Q: How can a small helical binder cover a surface where nonpolar side chains, which favor burial, lie among glutamines and charged groups that need water or polar partners? The target is a DNA-directed DNA polymerase from Anaerolineae, possibly just one domain of it, and the binder is a 72-residue minibinder.

Target sequence: MELSKLLAYVNWERPVRGSDVEAVCIVTSQQSVFDFVDALSQGNAQRAQKLLHRLLENEDPFSLWGMVVRQFRLLIQAREILDGRGNKDDVARALSVHPFVAEKTTGQANRFSMEALEGIYHRLLQIDEQVKTSQITLDLALDTLVVELAR

Starting binder: PPSEREERRMEKLMEAAERLAEKLIENGPSEDSEERDEILFVIFFSLDLIWEKMPDDPEMQERIEKLEEKLN

Predicted complex (target, then binder):
Amino acid sequence: MELSKLLAYVNWERPVRGSDVEAVCIVTSQQSVFDFVDALSQGNAQRAQKLLHRLLENEDPFSLWGMVVRQFRLLIQAREILDGRGNKDDVARALSVHPFVAEKTTGQANRFSMEALEGIYHRLLQIDEQVKTSQITLDLALDTLVVELAR
Amino acid sequence: PPSEREERRMEKLMEAAERLAEKLIENGPSEDSEERDEILFVIFFSLDLIWEKMPDDPEMQERIEKLEEKLN
């Protein structure tokens, strides 16, 4: 859902308050991480790069990195359940996430092979090590990730 | 365990989720609309993140559970 649509649904019965706009922006930044990973799953480097740069304008790079790593962890867990012939309800229970989140996560997981997810997660751990040992900055790490995954 | 910065970030996210949920309940789209489901997704996605990041904060966990009950 685009930010403008979300704002229209939550603010237009009365004068728009700055606190309402801020709340919408904070909550939708979590969805932007989800959309970033979707762009990666589709091989859409241009969209992934655009979403990453918008996220970096509004998010601390460490927080953003943590959210990206979390999303791929959830995808691996979902992929394992699906490969074991589980469904979205099994995903919700195993990941302790709400059914709406499980449905979206399951759909996203279906666009990756387990081999791809394992490769990506291994790369994320390597990058995390490089950042912790000051070999690269997080900004560079995120840009590098997009280039590597977009092929 | 979360840093003080991350705790403040999770508190801001929780307050934002509560405010958005209040707007949805007060005068949001109809229960059967795709738009309502999309708003609920972003709220629950945020609550799931907070739940994971704040495992040792029972007050935060109670706030999450209370909000989820309101959105049923």

A: Each mutant tests that balance against the baseline, meaning the best design so far. All structures and effects on binding here are computed rather than measured.

Q: Would R19K/E26M/D48P bind better or worse than the starting design?

A: Far worse, by prediction. Originally, binder Arg19 hydrogen-bonds to target Ser19, Glu26 pairs with target Arg14, and Asp48 hydrogen-bonds to the backbone of target His98. The mutant cannot be placed reliably, so its contacts are unknown. Proline may disrupt the second helix, but its effect is not isolated.

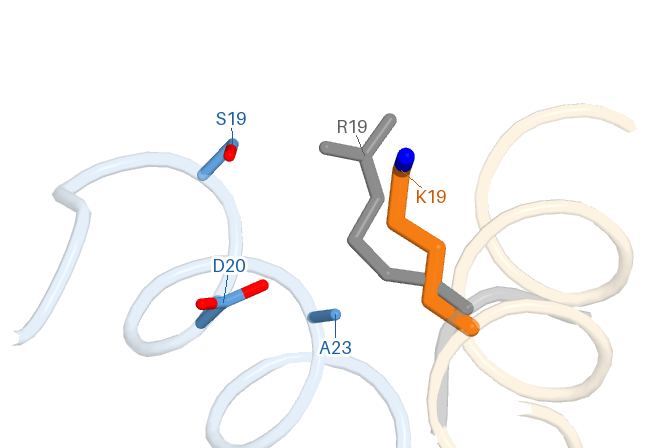
R19K is overlaid on the earlier pose near target Ser19, Asp20 and Ala23, with the old side chain gray, the new one orange and target residues blue. Throughout, dashed lines are the polar contacts of just the one model drawn; the discussion ignores those that don't recur across predictions.

Q: What would you anticipate from R19W alone?

A: Essentially no change in predicted binding. This first-helix position gives up its hydrogen bond to target Ser19 and lies against Asp20, Ala23 and Val24. The new packing may offset the lost bond.

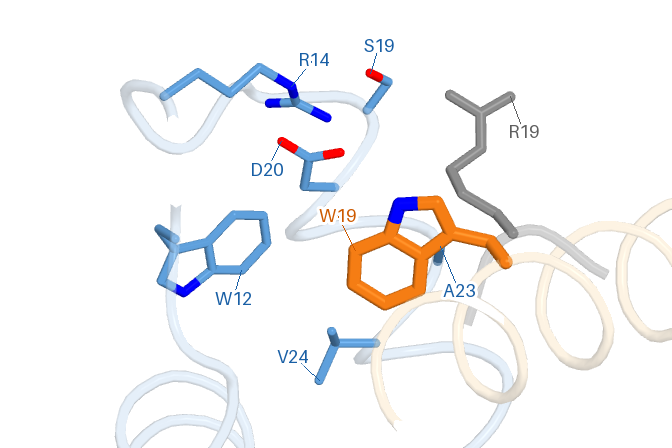
R19W is shown with target Ser19, Asp20, Ala23 and Val24.

Q: Is E38Q/F44Y/F45Y predicted to strengthen or weaken binding?

A: To strengthen it, and this becomes the baseline. On the binder's second helix, position 38 still touches target Met1, and position 44 still meets target His98 and Phe100. Tyr45 keeps the ring contacts with target Gln30, Phe34 and Val101 and adds a hydrogen bond to Gln71. A ring with a polar tip plausibly suits this mixed patch, though the replacements share the credit.

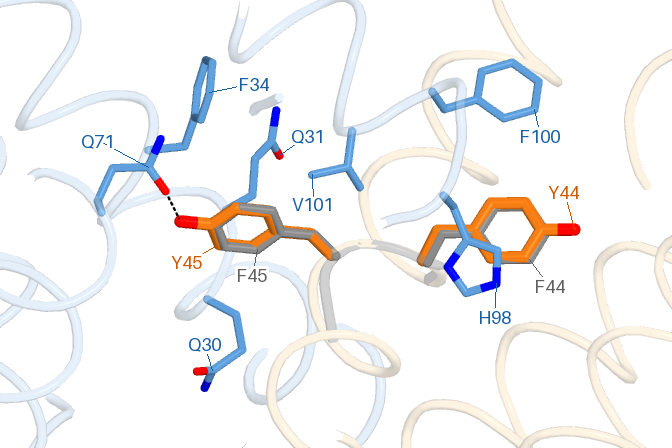
F45Y and F44Y appear among target Gln30, Phe34, Gln71, His98, Phe100 and Val101.

Q: Does R9Y bring stronger binding than this new baseline?

A: No, modelled binding matches it. Arg9, on the binder's first helix, forms a salt bridge with target Glu59 and touches Ser63 and Met67. Tyrosine trades those for contact with target Ile26 while keeping a hydrogen bond to Gln30, suggesting that the salt bridge is dispensable.

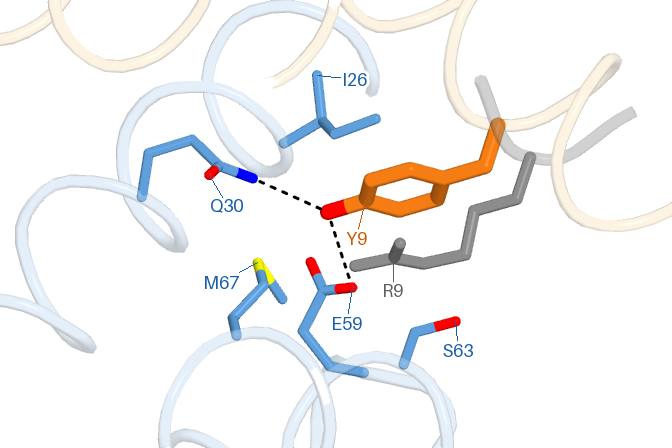
R9Y is shown beside target Ile26, Gln30, Glu59, Ser63 and Met67.

Q: Would F41Y bind better or worse than the baseline?

A: Worse, in the prediction. Binder Phe41, on the second helix, nestles against target Phe34, Val101 and Lys104. Tyrosine also reaches target Gln31 and Phe100, but binder Tyr45 loses touch with target Phe34. The hydroxyl may be costly to bury here, or may disturb the neighboring ring.

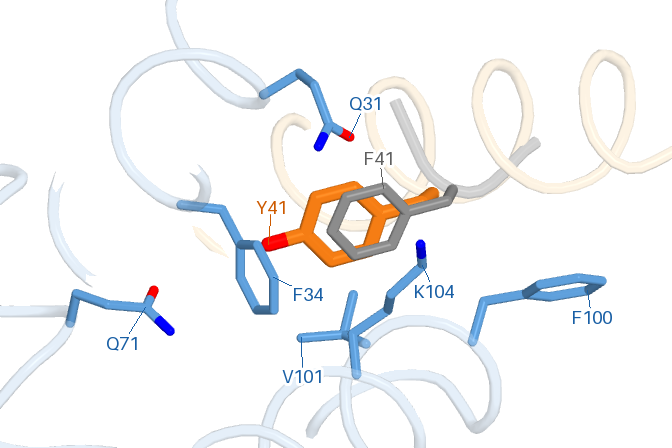
F41Y appears with target Gln31, Phe34, Phe100, Val101 and Lys104.

Q: What outcome would you expect from P29R?

A: About the same computed binding. Pro29, in a binder loop, rests against target Tyr9, whereas arginine finds no lasting partner. That loop contact seems to contribute little.

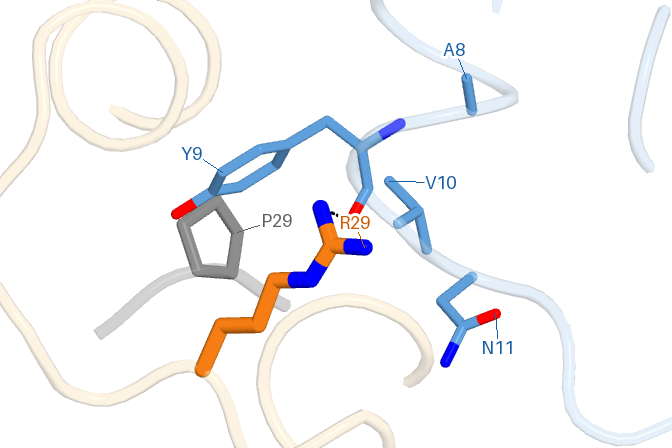
P29R is shown near target Tyr9, Val10 and Asn11.

Q: Is L40G/Y45L/E68D predicted to strengthen or weaken binding?

A: Neither; it stays about level. Binder position 40 nearly loses contact with target Phe100. Leu45 gives up target Phe34 and Gln71 but keeps Gln30 and Val101 and adds Val27 and Gln31. On the third helix, Asp68 preserves the hydrogen bond to target His98. The binder also shifts, pairing its Arg5 with target Glu22, so gains may balance losses.

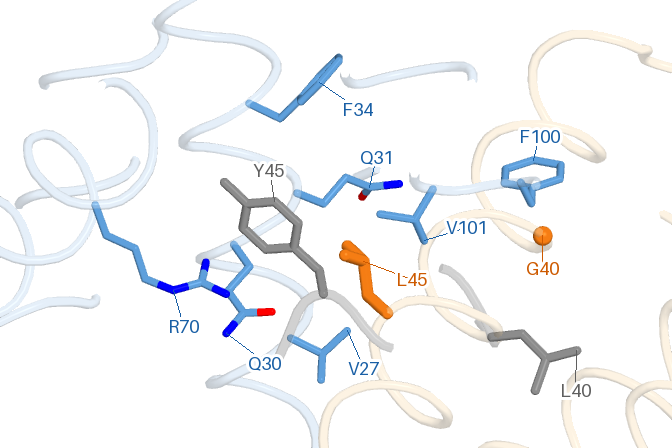
Y45L and L40G appear with target Val27, Gln30, Gln31, Phe100 and Val101.

Q: Does K12R make binding stronger?

A: No, it is predicted to match the baseline. Lys12 on the binder's first helix only grazes target Ile26, while arginine forms a salt bridge with target Glu22. Such a pair may barely repay the cost of taking both charges from water.

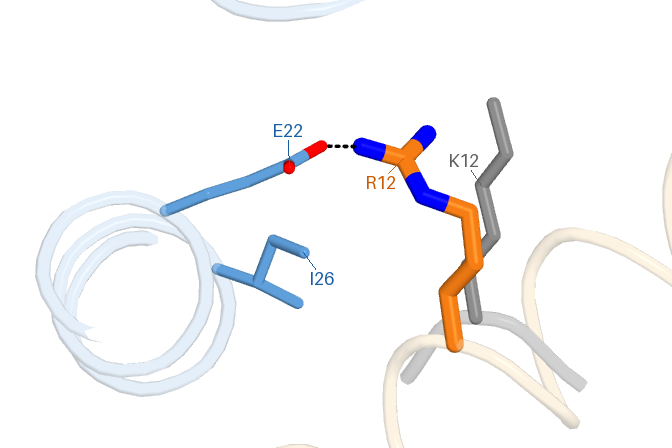
K12R is shown beside target Glu22 and Ile26.

Q: Would R9K/G28V/Y45L bind better or worse?

A: Worse, as modelled. Binder Lys9 hydrogen-bonds to target Ser63 in place of arginine's links to Gln30 and Glu59. In the loop, Val28 gains a firmer contact with target Tyr9 as binder Pro29 loses its own. Leu45 again lacks target Phe34 and Gln71. Since Y45L is tolerated in the earlier combination, its cost may depend on the surrounding replacements and the pose.

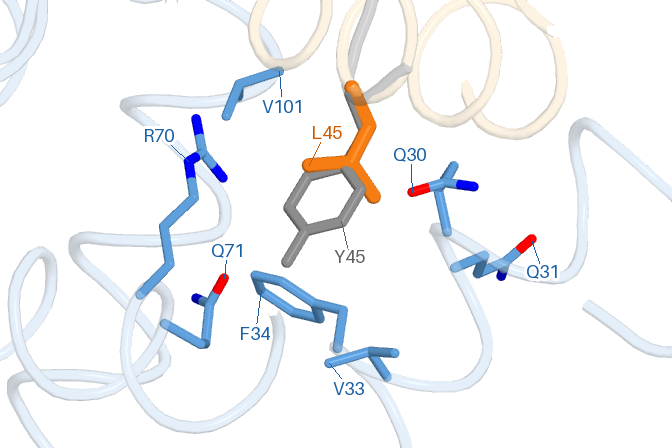
Y45L appears among target Gln30, Phe34, Gln71 and Val101.

Q: What would you anticipate with L13F/E35I/D48E?

A: A decline in predicted binding. First-helix position 13 exchanges target Val27 for Met67, and second-helix Ile35 adds target Met1 to its Tyr9 contact. Glu48 keeps the bond to the backbone of target His98 but loses the one to its side chain. Leucine and aspartate may simply fit better, although neither replacement is tested alone.

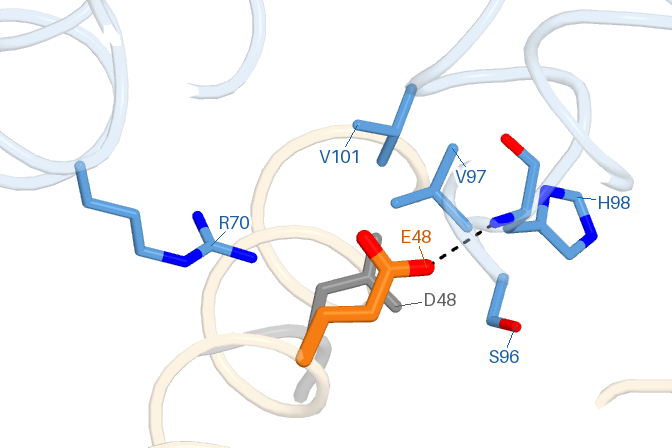
D48E is shown with target Val97, His98 and Val101.

Q: Is L13W/D37M/F41L expected to strengthen or weaken binding?

A: To weaken it greatly. Binder Trp13 likewise trades target Val27 for Met67, while Met37 touches target Phe100 as aspartate does. Leu41 meets target Phe100 and Lys104 but no longer Phe34 or Val101. Other first-helix contacts with target Ala23 and Ile26 disappear, so both helices may be seated less well.

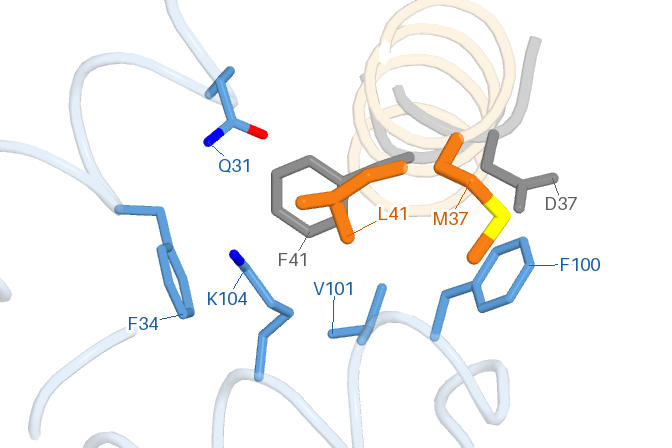
F41L and D37M appear beside target Phe34, Phe100, Val101 and Lys104.

Q: Does Q38M/L40I/Y44G give stronger binding?

A: No, predicted binding weakens sharply. In the baseline, binder Gln38 touches target Met1, Leu40 meets target Phe100, and Tyr44 covers target His98 and Phe100. No dependable bound arrangement emerges for the mutant. Glycine removes a ring and can loosen a helix, which makes it a plausible but unproven cause.

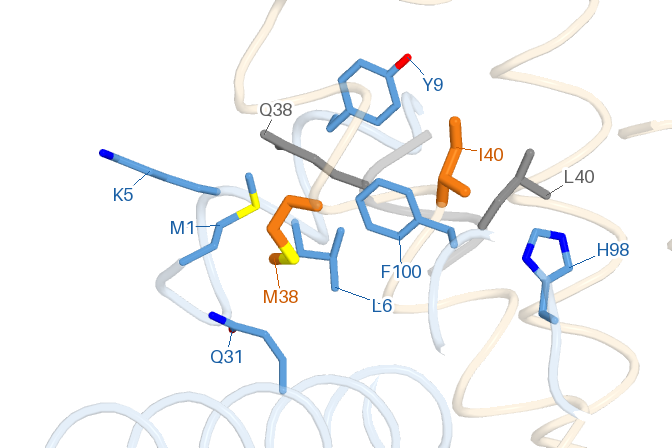
Q38M and L40I are shown with target Met1, Leu6, His98 and Phe100.

Q: Would F41W/V42E/D48E bind better or worse than the baseline?

A: Far worse, by computation. Binder Trp41 retains phenylalanine's partners and adds target Gln31 and Phe100. Val42 contacts target Leu6, Val27 and Gln31, but glutamate keeps only Gln31, and Glu48 again loses the bond to the target's His98 side chain. A charge beside nonpolar residues is probably costly, and the larger ring may add strain.

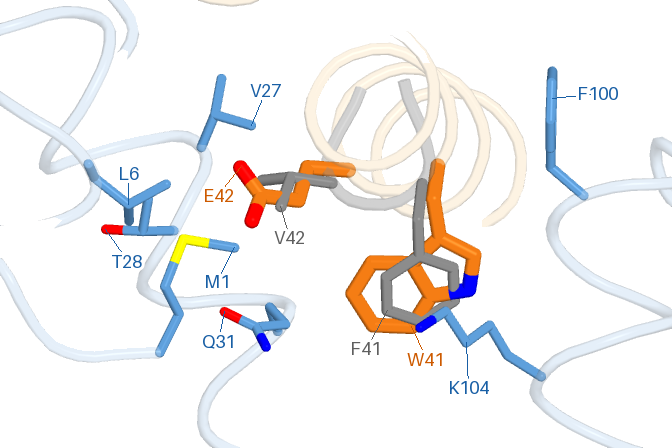
F41W and V42E appear with target Leu6, Val27, Gln31, Phe100 and Lys104.

Q: If the binder carried L20Q/F41V/Y45G, what would you expect?

A: A large decline in modelled binding. First-helix Leu20 lies against target Leu6 and Val27, while glutamine makes no stable contact. Binder Val41 loses target Val101, and Gly45 only brushes the patch that tyrosine fills. The pose shifts, consistent with stripping nonpolar surface from both helices at once.

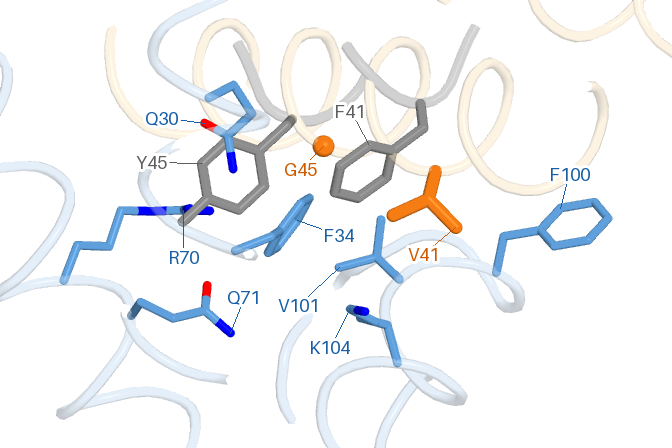
F41V and Y45G are shown among target Gln30, Phe34, Gln71, Phe100 and Val101.

Q: Is R9T/I39L/S46T predicted to strengthen or weaken binding?

A: Neither; the prediction hardly moves. Binder Thr9 loses arginine's contacts altogether. On the second helix, Leu39 keeps isoleucine's hold on target Leu6 and Tyr9, and Thr46 meets target Gln30 more fully than serine. Position 9 again looks tolerant, though compensation is possible.

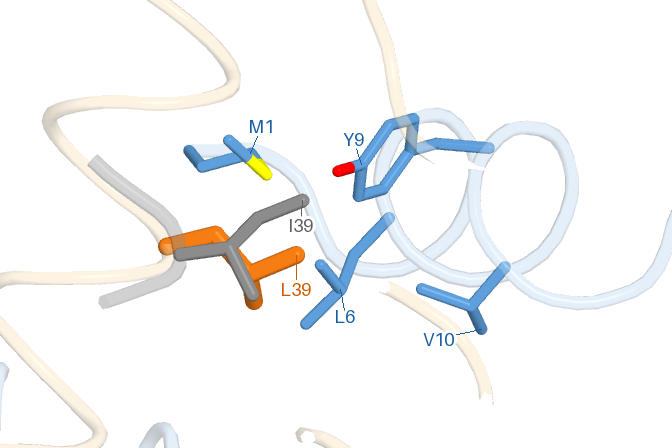
I39L appears beside target Met1, Leu6, Tyr9 and Val10.

Q: Does V42A bring about stronger binding than the baseline?

A: Yes, stronger binding is predicted, and the replacement is kept. Binder Ala42 lets go of target Leu6, retains Val27 and Gln31, and gains Thr28. Elsewhere, binder Lys12 pairs with target Glu22 and binder Leu24 reaches target Tyr9, while some peripheral contacts lapse. A smaller side chain may let the helices settle more snugly against the target.

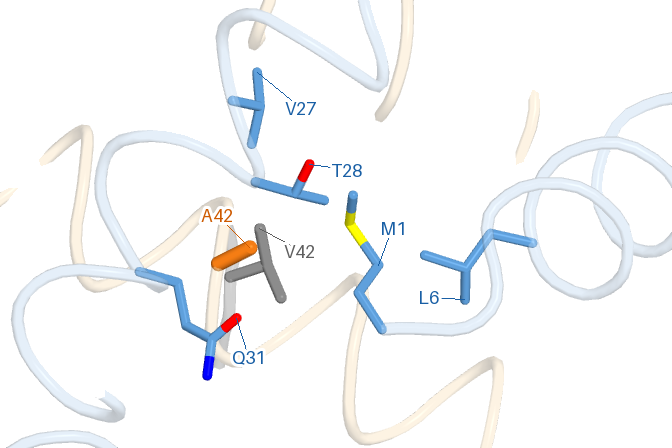
V42A is shown with target Leu6, Val27, Thr28 and Gln31.

Q: Which design is best overall?

A: The one carrying E38Q/V42A/F44Y/F45Y. It is predicted to bind better than the start, and its interface is modelled with confidence.

Final binder: PPSEREERRMEKLMEAAERLAEKLIENGPSEDSEERDQILFAIYYSLDLIWEKMPDDPEMQERIEKLEEKLN

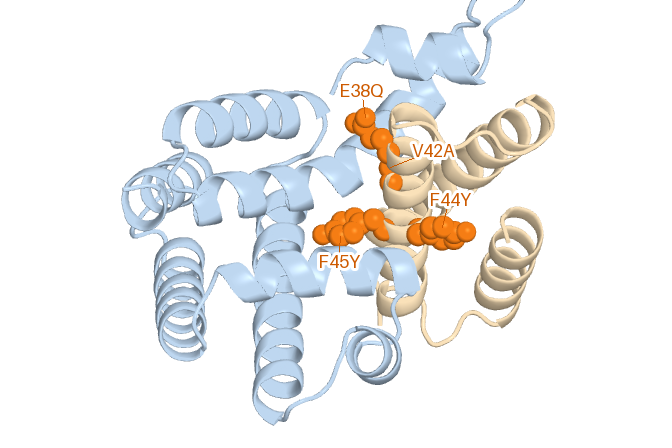
The final complex shows the target in pale blue and the binder in pale orange, with the side chains of E38Q/V42A/F44Y/F45Y as orange spheres.

Q: What does this target want from a binder?

A: The predictions favor a second helix that combines aromatic rings with a small neighbor. The clearest evidence, from single replacements, supports phenylalanine over tyrosine at binder position 41, against target Phe34 and Val101, and alanine over valine at 42, against target Val27, Thr28 and Gln31. Combined replacements support binder Tyr44 over target His98 and Phe100, Tyr45 reaching target Gln71, and the short Asp48 bonding to the backbone of target His98. They also suggest keeping leucines at binder positions 13 and 20 to cover target Val27, while either isoleucine or leucine serves at 39.

Binder positions 9, 12, 19 and 29 each tolerate some change, and an extra salt bridge at 12 brings no predicted gain alone. The predictions argue against bulky rings at 13, charge at 42, proline at 48, and shrinking the ring at 41 or cutting those at 44 and 45 back to glycine, although each of these warnings comes from a mutant with several replacements.